# Questions at the interface: a nanobody against an EthD domain-containing protein

Target, EthD domain-containing protein: MIKVMALMKRKDGMSFEDFRKWILEDHVAFARNLPGLRKYTSNVLRAENADAPFDGVSEMYFDDEAAMAAAFGTEVGKAAGGDAAAHCSNRFRMVCDEKQQF

Starting design, a nanobody numbered straight along its chain: QVQLQESGGGLVQAGDSLRLSCAASGRTFGISLMGWFRQAPGKEREFVAASYSSTSYADSVKGRFTISRNNAKNTVYLQMNSLKPEDTAVYYCVAVKNDSSGDYEDREANVYWGQGTQVTVSS

Backbone model:
Amino acid sequence: MIKVMALMKRKDGMSFEDFRKWILEDHVAFARNLPGLRKYTSNVLRAENADAPFDGVSEMYFDDEAAMAAAFGTEVGKAAGGDAAAHCSNRFRMVCDEKQQF
Amino acid sequence: QVQLQESGGGLVQAGDSLRLSCAASGRTFGISLMGWFRQAPGKEREFVAASYSSTSYADSVKGRFTISRNNAKNTVYLQMNSLKPEDTAVYYCVAVKNDSSGDYEDREANVYWGQGTQVTVSS
């Protein structure tokens, strides 16, 4: 199982509160429907921070990188990607090995 | 199990207005989101507007386009004002159902698309 961390910075002119609502509620409608998605968690800064390079991160789990690539290549995956592109000025995807310490 | 029917597309001049409609039929219970994407020739499909618990717009259409929704009729509308040639595209309606099943393989079937309606804006 692999973990994907999608780091996101809100678009210029988008308020932090609009971004917070988007990442926690609105984007979920598309992203939760990704095929093969095992776990999905949305994270956003507790408060706006002008010095932060990103405002939030989506955590997504897939069986492997092939499953991840297949998911993002579907019509649902393209809709989720398009939604993210419309709301973010910067995005960075981290494909991670995860070790749970507890 | 959900069918989406779009209407209201056409050929107009720059500066004109159009109103798109999309009606959902079939098994429509649990629709949580309705919205619009568009695709210009040779480009990827892009987000335009959506009605979630609130509304959201692409930057390129803010202030010109307004999404509204009639939940009793399962219908979403897109009022497009001050149209530009850059708005020329096929406009697709999208609907997403809430699904509490927890079965991850069923999640693909919760997103529904219309066949699209052409909007052409000439200068």
């Amino acid at each position: 199982m692999i973990k994907v961390m999608a780091l996101m910075k809100r678009k210029d002119g988008m308020s932090f509160e609009d971004f917070r609502k988007w990442i926690l509620e609105d984007h979920v409608a598309f992203a939760r429907n990704l095929p093969g998605l095992r776990k999905y968690t949305s994270n956003v800064l507790r408060a706006e921070n002008a010095d932060a390079p990103f405002d939030g991160v989506s955590e997504m789990y897939f069986d492997d990188e092939a499953a991840m690539a297949a998911a993002f290549g579907t019509e649902v995956g393209k809709a989720a990607g398009g939604d993210a592109a419309a709301h973010c000025s910067n995005r960075f995807r981290m494909v991670c090995d995860e070790k749970q310490q507890f | 199990q959900v069918q989406l029917q779009e209407s209201g597309g056409g050929l107009v001049q720059a500066g004109d207005s159009l109103r798109l409609s999309c009606a959902a039929s079939g098994r429509t219970f649990g629709i949580s989101l309705m919205g619009w994407f568009r695709q210009a020739p040779g480009k990827e499909r892009e987000f335009v507007a959506a009605s979630y618990s609130s509304t959201s717009y692409a930057d390129s259409v803010k202030g010109r386009f307004t999404i509204s929704r009639n939940n009793a009729k399962n219908t979403v509308y897109l009022q497009m004002n001050s149209l530009k040639p850059e708005d020329t595209a096929v406009y697709y309606c999208v609907a997403v159902k809430n699904d509490s099943s927890g079965d991850y393989e069923d999640r693909e079937a919760n997103v529904y698309w219309g066949q699209g309606t052409q909007v052409t804006v000439s200068s």

Every structure here, and every effect on binding, is computed by a model that predicts complexes and scores their interfaces; nothing was measured.

## CDR2 and CDR3 on the target surface

Thinking about Tyr52Trp for the binder: is it worth it? In the starting design, the first incumbent, Tyr52 in CDR2 packs against target Asp26 and hydrogen-bonds to target Asp83.

Probably not; binding is predicted to fall, and the incumbent stays. The model gives no reliable placement for Trp52, so its contacts can't be read. One possible reason is size: Trp is bulkier than Tyr.

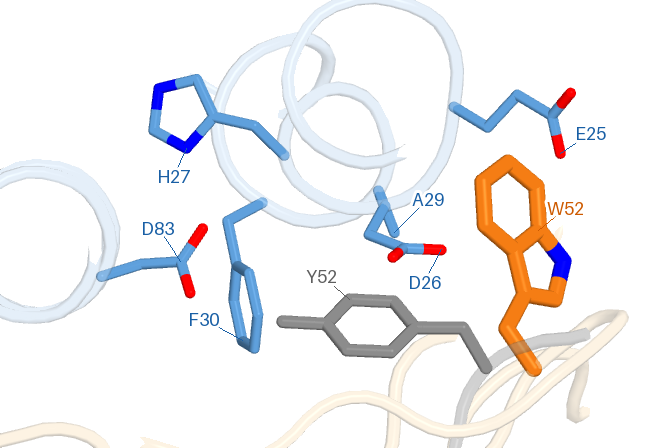
Close-up of Tyr52Trp with target residues Asp26, Phe30 and Asp83, among others; the old side chain is gray, the new one orange and the target's residues blue. Only one of the repeated predictions is pictured each time, with dashes for its possible hydrogen bonds; the description keeps to bonds found in a majority of the models.

Does Arg107Glu damage binding to the target? Arg107, in CDR3, packs against target Asn33, and its side chain hydrogen-bonds to the backbone of target Leu37.

It does; predicted binding suffers, and the incumbent is kept. The pose around Glu107 is too uncertain to interpret. Glu is shorter and reverses the charge, so it probably can't replace what Arg does here.

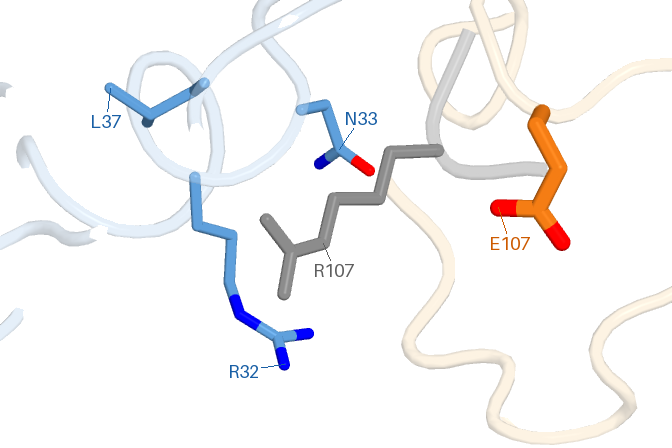
Close-up of Arg107Glu, laid onto the earlier design's pose, with target residues Arg32, Asn33 and Leu37.

Is Ser54Gly a gain-of-affinity substitution? Ser54 sits in CDR2 and makes only slight contact with target Asp26.

No, it reduces predicted affinity, and the incumbent remains. Gly54 has no trustworthy pose. So little contact was there to lose that the contacts don't explain the drop; Gly's lack of a side chain may matter in some other way.

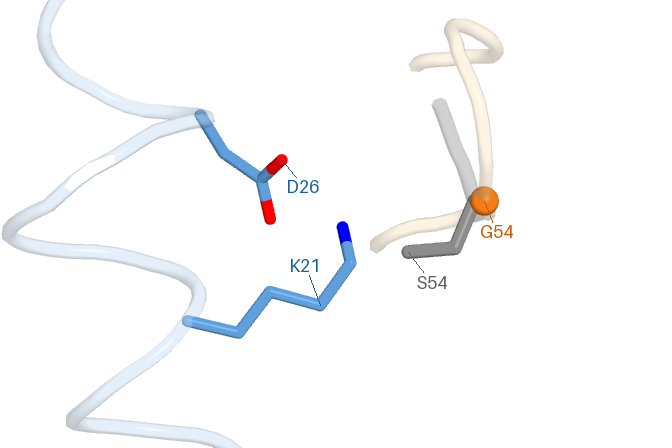
Close-up of Ser54Gly, laid onto the earlier design's pose, with target residues Lys21 and Asp26.

Hey, Arg107His: good idea or bad idea for binding? The residue being replaced is the same Arg107, packed against target Asn33 and hydrogen-bonded to the backbone of target Leu37.

Bad idea; binding is predicted to drop, and the incumbent holds its place. Again the model isn't sure where the new side chain goes. His is shorter than Arg and less reliably charged, which probably makes it a poor stand-in.

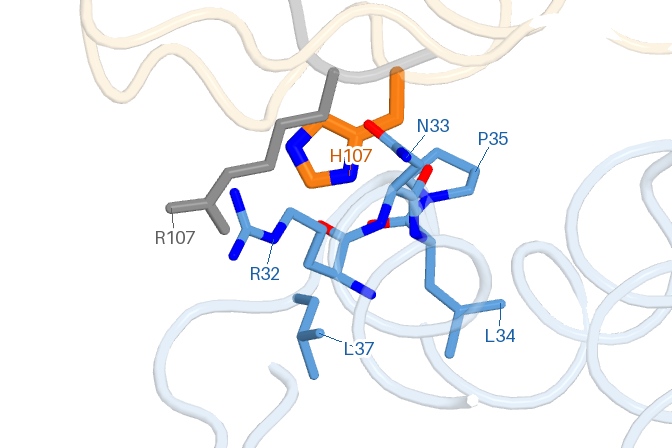
Close-up of Arg107His with target residues Arg32, Asn33, Leu37 and their neighbors.

## CDR3, CDR2 and CDR1 around Ala29 and Asp26

What happens to binding in the Val96Ala variant? Val96, in CDR3, packs against target Ala29 and Phe30.

It likely goes up, and this candidate becomes the incumbent. Ala96 still packs against Ala29 but loses Phe30, and binder Phe47 no longer packs against target Asp83. Fewer contacts don't explain a gain. The smaller side chain may relieve some crowding, but that is a guess.

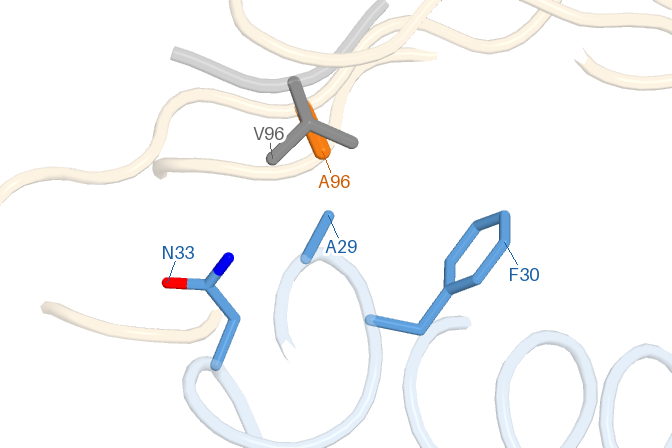
Close-up of Val96Ala with target residues Ala29, Phe30 and Asn33.

Thinking about Tyr52Gly: worth it? Tyr52 still packs against target Asp26 and hydrogen-bonds to target Asp83, now in the Ala96 background.

Probably, yes. A gain in binding is predicted, and the mutation is carried forward. Gly52 itself only grazes Asp26, but its neighbors do more: Leu33 now packs against Asp26, while Ser53 packs against and hydrogen-bonds to target Glu25. Removing a bulky side chain probably makes room for them.

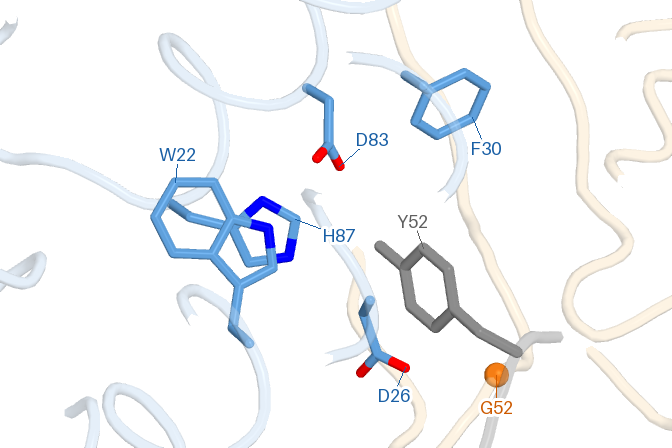
Close-up of Tyr52Gly with target residues Trp22, Asp26, Phe30, Asp83 and His87.

Does Ser32His damage binding to the target? Ser32, in CDR1, has little more than a brush with target Ala29.

It doesn't; binding is predicted to improve, and this candidate is the new incumbent. His32 packs against target Glu25 and hydrogen-bonds to target Asp26. A larger, polar ring that can carry positive charge plausibly suits these two acidic residues.

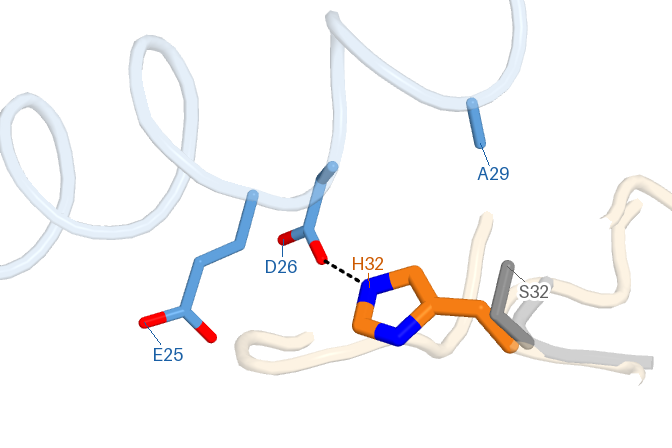
Close-up of Ser32His with target residues Glu25, Asp26 and Ala29.

## Between CDR2 and CDR3

Is Gly52Thr a gain-of-affinity substitution? Gly52 has only a light touch on target Asp26.

No, it reduces predicted affinity by a large margin, so the incumbent stays. Yet Thr52 packs against Asp26 and hydrogen-bonds to it. Around it, His32 and Ser53 lose their packing on target Glu25, and Leu33 shifts from Asp26 to Ala29. Even a modest side chain at position 52 seems to disturb its neighbors, at a greater cost than its own contacts repay.

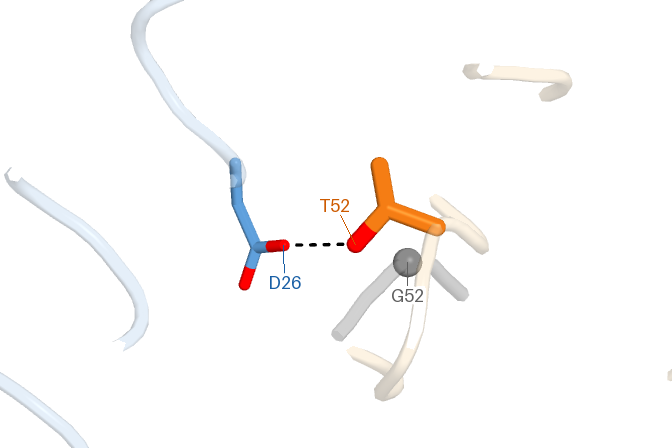
Close-up of Gly52Thr with target residue Asp26.

Hey, Ser56Gly: good or bad for binding? Ser56, in CDR2, packs against target His87 and hydrogen-bonds to it.

Bad idea; predicted binding drops, and the incumbent is unchanged. Gly56 barely reaches His87, and the backbone hydrogen bond from binder Tyr57 to target Lys11 disappears. Phe47 gains packing on target Gly82 and Asp83, evidently not enough to compensate. Gly has no side chain with which to keep the polar contact to His87, a likely part of the loss.

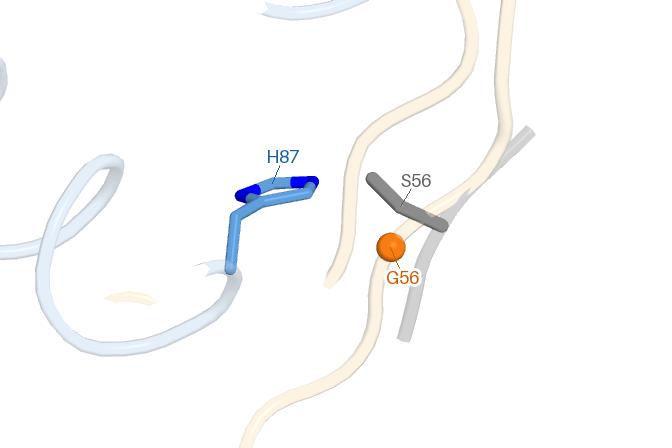
Close-up of Ser56Gly with target residue His87.

What happens to binding in the Asn98Pro variant? Asn98, in CDR3, packs against target Ala29, and its backbone hydrogen-bonds to target Arg32.

It likely goes down, and the incumbent stands. Pro98 has only marginal contact with Arg32, although binder Tyr104 picks up packing on target Arg38. Pro is rigid and lacks Asn's polar side chain, so it probably fits this stretch of loop less well.

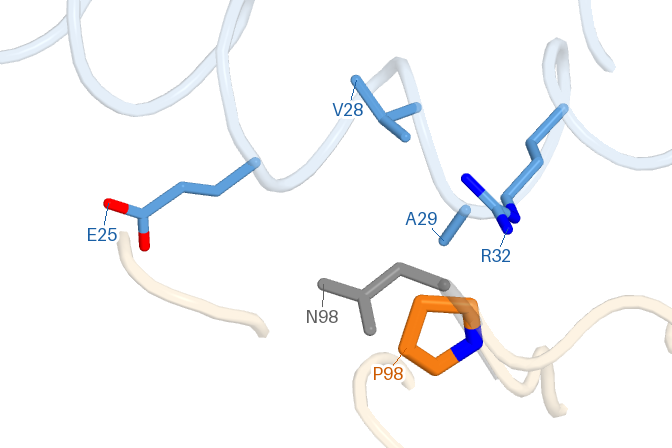
Close-up of Asn98Pro with target residues Glu25, Val28, Ala29 and Arg32.

Would Gly52Arg be worth it for the binder? Gly52 is the near-bare position beside target Asp26.

Probably not; binding is predicted to fall steeply, and the incumbent is retained. No dependable pose emerges for Arg52. Opposite charge might have seemed a good match for Asp26, but the size of the side chain probably outweighs it.

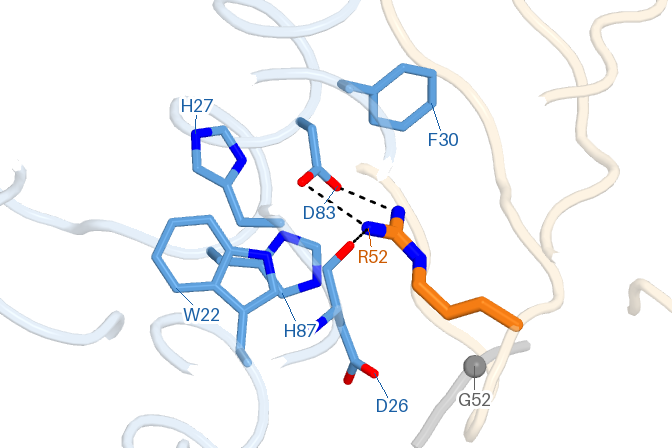
Close-up of Gly52Arg with target residues Trp22, Asp26, Phe30, Asp83 and others nearby.

## CDR3 beside Phe30 and Val76

Does Val94Gly damage binding to the target? Val94, in CDR3, packs against target Phe30.

It does; binding is predicted to suffer badly, and the incumbent stays. Gly94 can't be placed with confidence. Losing a hydrophobic side chain that met an aromatic one is the likely reason.

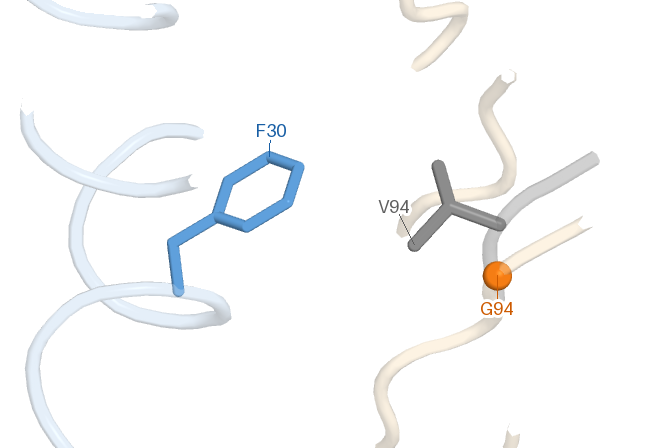
Close-up of Val94Gly with target residue Phe30.

Is Val111Leu a gain-of-affinity substitution? Val111, also in CDR3, packs against target Phe30, Asn33 and Val76.

No, predicted affinity is reduced, and the incumbent is kept. Leu111 holds on to Phe30 and Asn33 but loses Val76, and Tyr57's backbone hydrogen bond to target Lys11 goes too. Both residues are hydrophobic, so the larger size of Leu is the likelier problem.

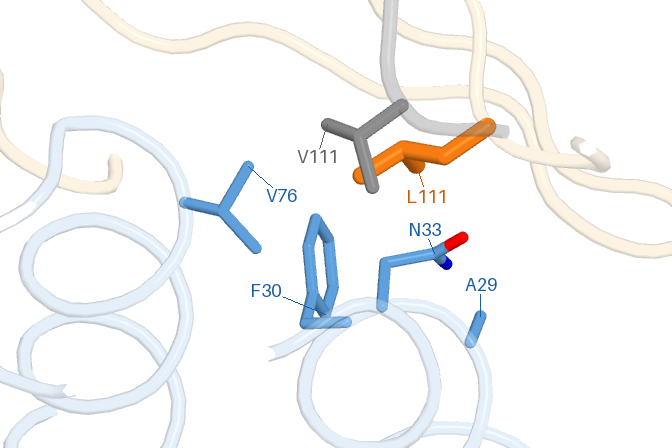
Close-up of Val111Leu with target residues Ala29, Phe30, Asn33 and Val76.

## CDR2 beside Lys11 and Asp26

Hey, Asp59Tyr: good idea or bad idea? Asp59, in CDR2, forms a salt bridge with target Lys11.

Bad idea; binding is predicted to drop, and the incumbent remains. Tyr59 hardly meets Lys11, and Tyr57's backbone hydrogen bond to that same lysine is lost. Tyr is both uncharged and much bulkier than Asp, and this candidate alone can't say which matters.

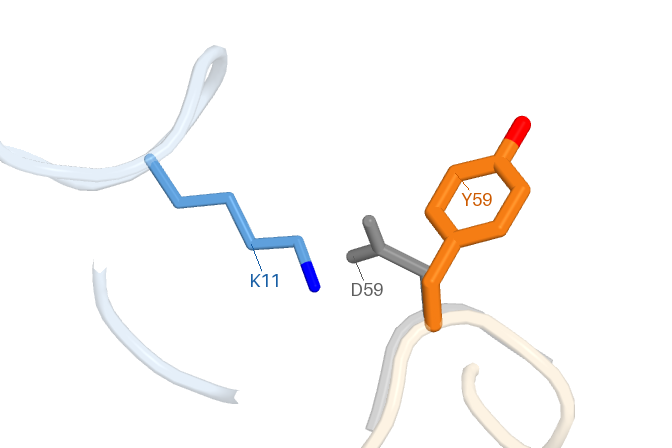
Close-up of Asp59Tyr with target residue Lys11.

What happens to binding in the Asp59Thr variant? The starting point is the same Asp59, in its salt bridge with target Lys11.

It likely stays put, so the mutation isn't carried forward. Thr59 has only faint contact with Lys11, and the salt bridge is gone here as well. That bridge therefore seems to add little to predicted binding, which makes bulk a likelier fault of Tyr59 than lost charge.

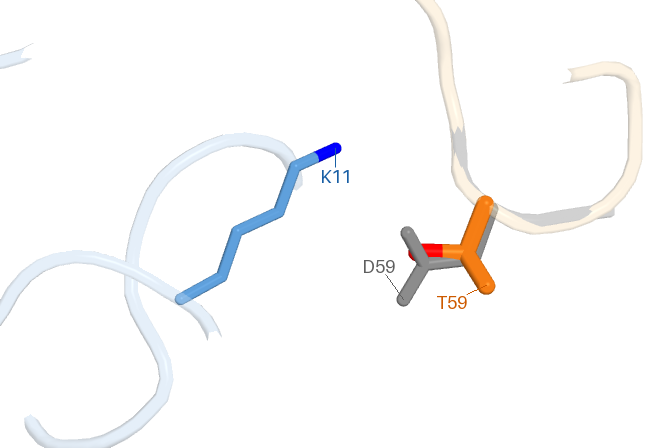
Close-up of Asp59Thr with target residue Lys11.

Thinking about Ala58Ile: worth it? Ala58, in CDR2, just touches target Lys11.

Not for binding; no real change is expected, and the incumbent stays. Ile58 makes only slight contact with Lys11 and target Ala86. The extra hydrophobic bulk finds little to pack against.

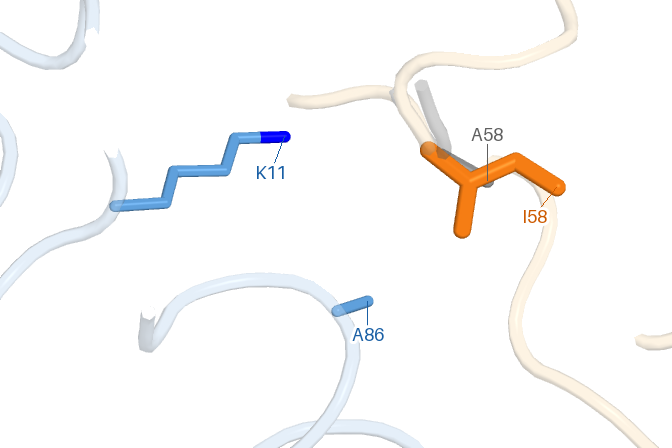
Close-up of Ala58Ile with target residues Lys11 and Ala86.

Does Ser54Ile damage binding to the target? In the incumbent, Ser54 packs against target Lys21 and hydrogen-bonds to target Asp26 through both its side chain and its backbone.

It doesn't; binding is predicted to improve by a large margin, and this candidate becomes the incumbent. Ile54 packs against target Asp18, Lys21 and Trp22 and keeps the backbone hydrogen bond to Asp26, while Ser53 gains a hydrogen bond to Asp26. A hydrophobic side chain meeting Trp22 is the likely source of the gain.

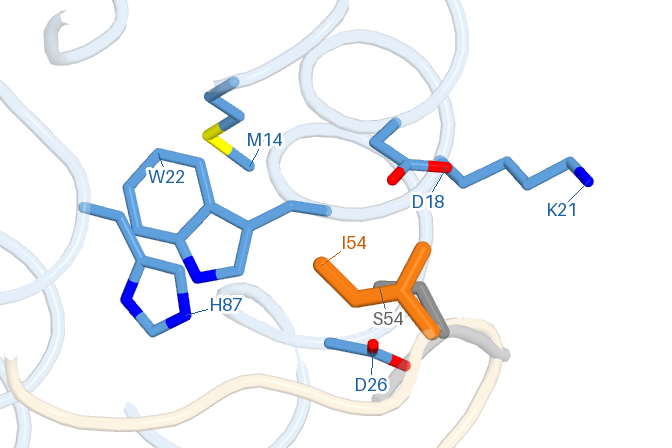
Close-up of Ser54Ile with target residues Asp18, Lys21, Trp22, Asp26 and others nearby.

## The interface as a whole

The overall best is that candidate, which carries Ser32His/Tyr52Gly/Ser54Ile/Val96Ala and is predicted to bind far better than the starting design: QVQLQESGGGLVQAGDSLRLSCAASGRTFGIHLMGWFRQAPGKEREFVAASGSITSYADSVKGRFTISRNNAKNTVYLQMNSLKPEDTAVYYCVAAKNDSSGDYEDREANVYWGQGTQVTVSS

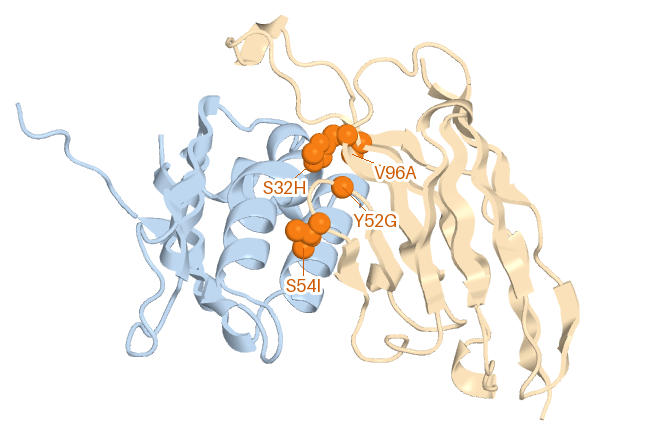
The whole final complex, with the target pale blue, the binder pale orange and the side chains that differ from the start shown as orange spheres.

So what does this target want from a binder? The predictions favor a CDR2 that is bare at position 52 and hydrophobic at 54. Gly52 outdoes Tyr, Thr and Arg, so side chains there are best avoided, even those that could bond to Asp26. At 54, Ile reaches Trp22, while Gly falls short of Ser. Ser56 is worth keeping for its polar contact with His87.

In CDR1, His32 suits acidic Glu25 and Asp26 better than Ser does. In CDR3, the predictions favor Val at 94 and 111, facing Phe30, and small Ala at 96, though the contacts don't show why Ala wins. Arg107 should stay long and positive, since neither Glu nor His replaces it, and Asn98 should not become Pro.

Positions 58 and 59 are more forgiving: Ile58 and Thr59 change little, but bulky Tyr59 is better avoided. Framework residues Phe37, Arg45, Phe47 and Trp113 also touch the target, with Arg45 in a salt bridge to Glu75, but none was varied, so their importance remains untested.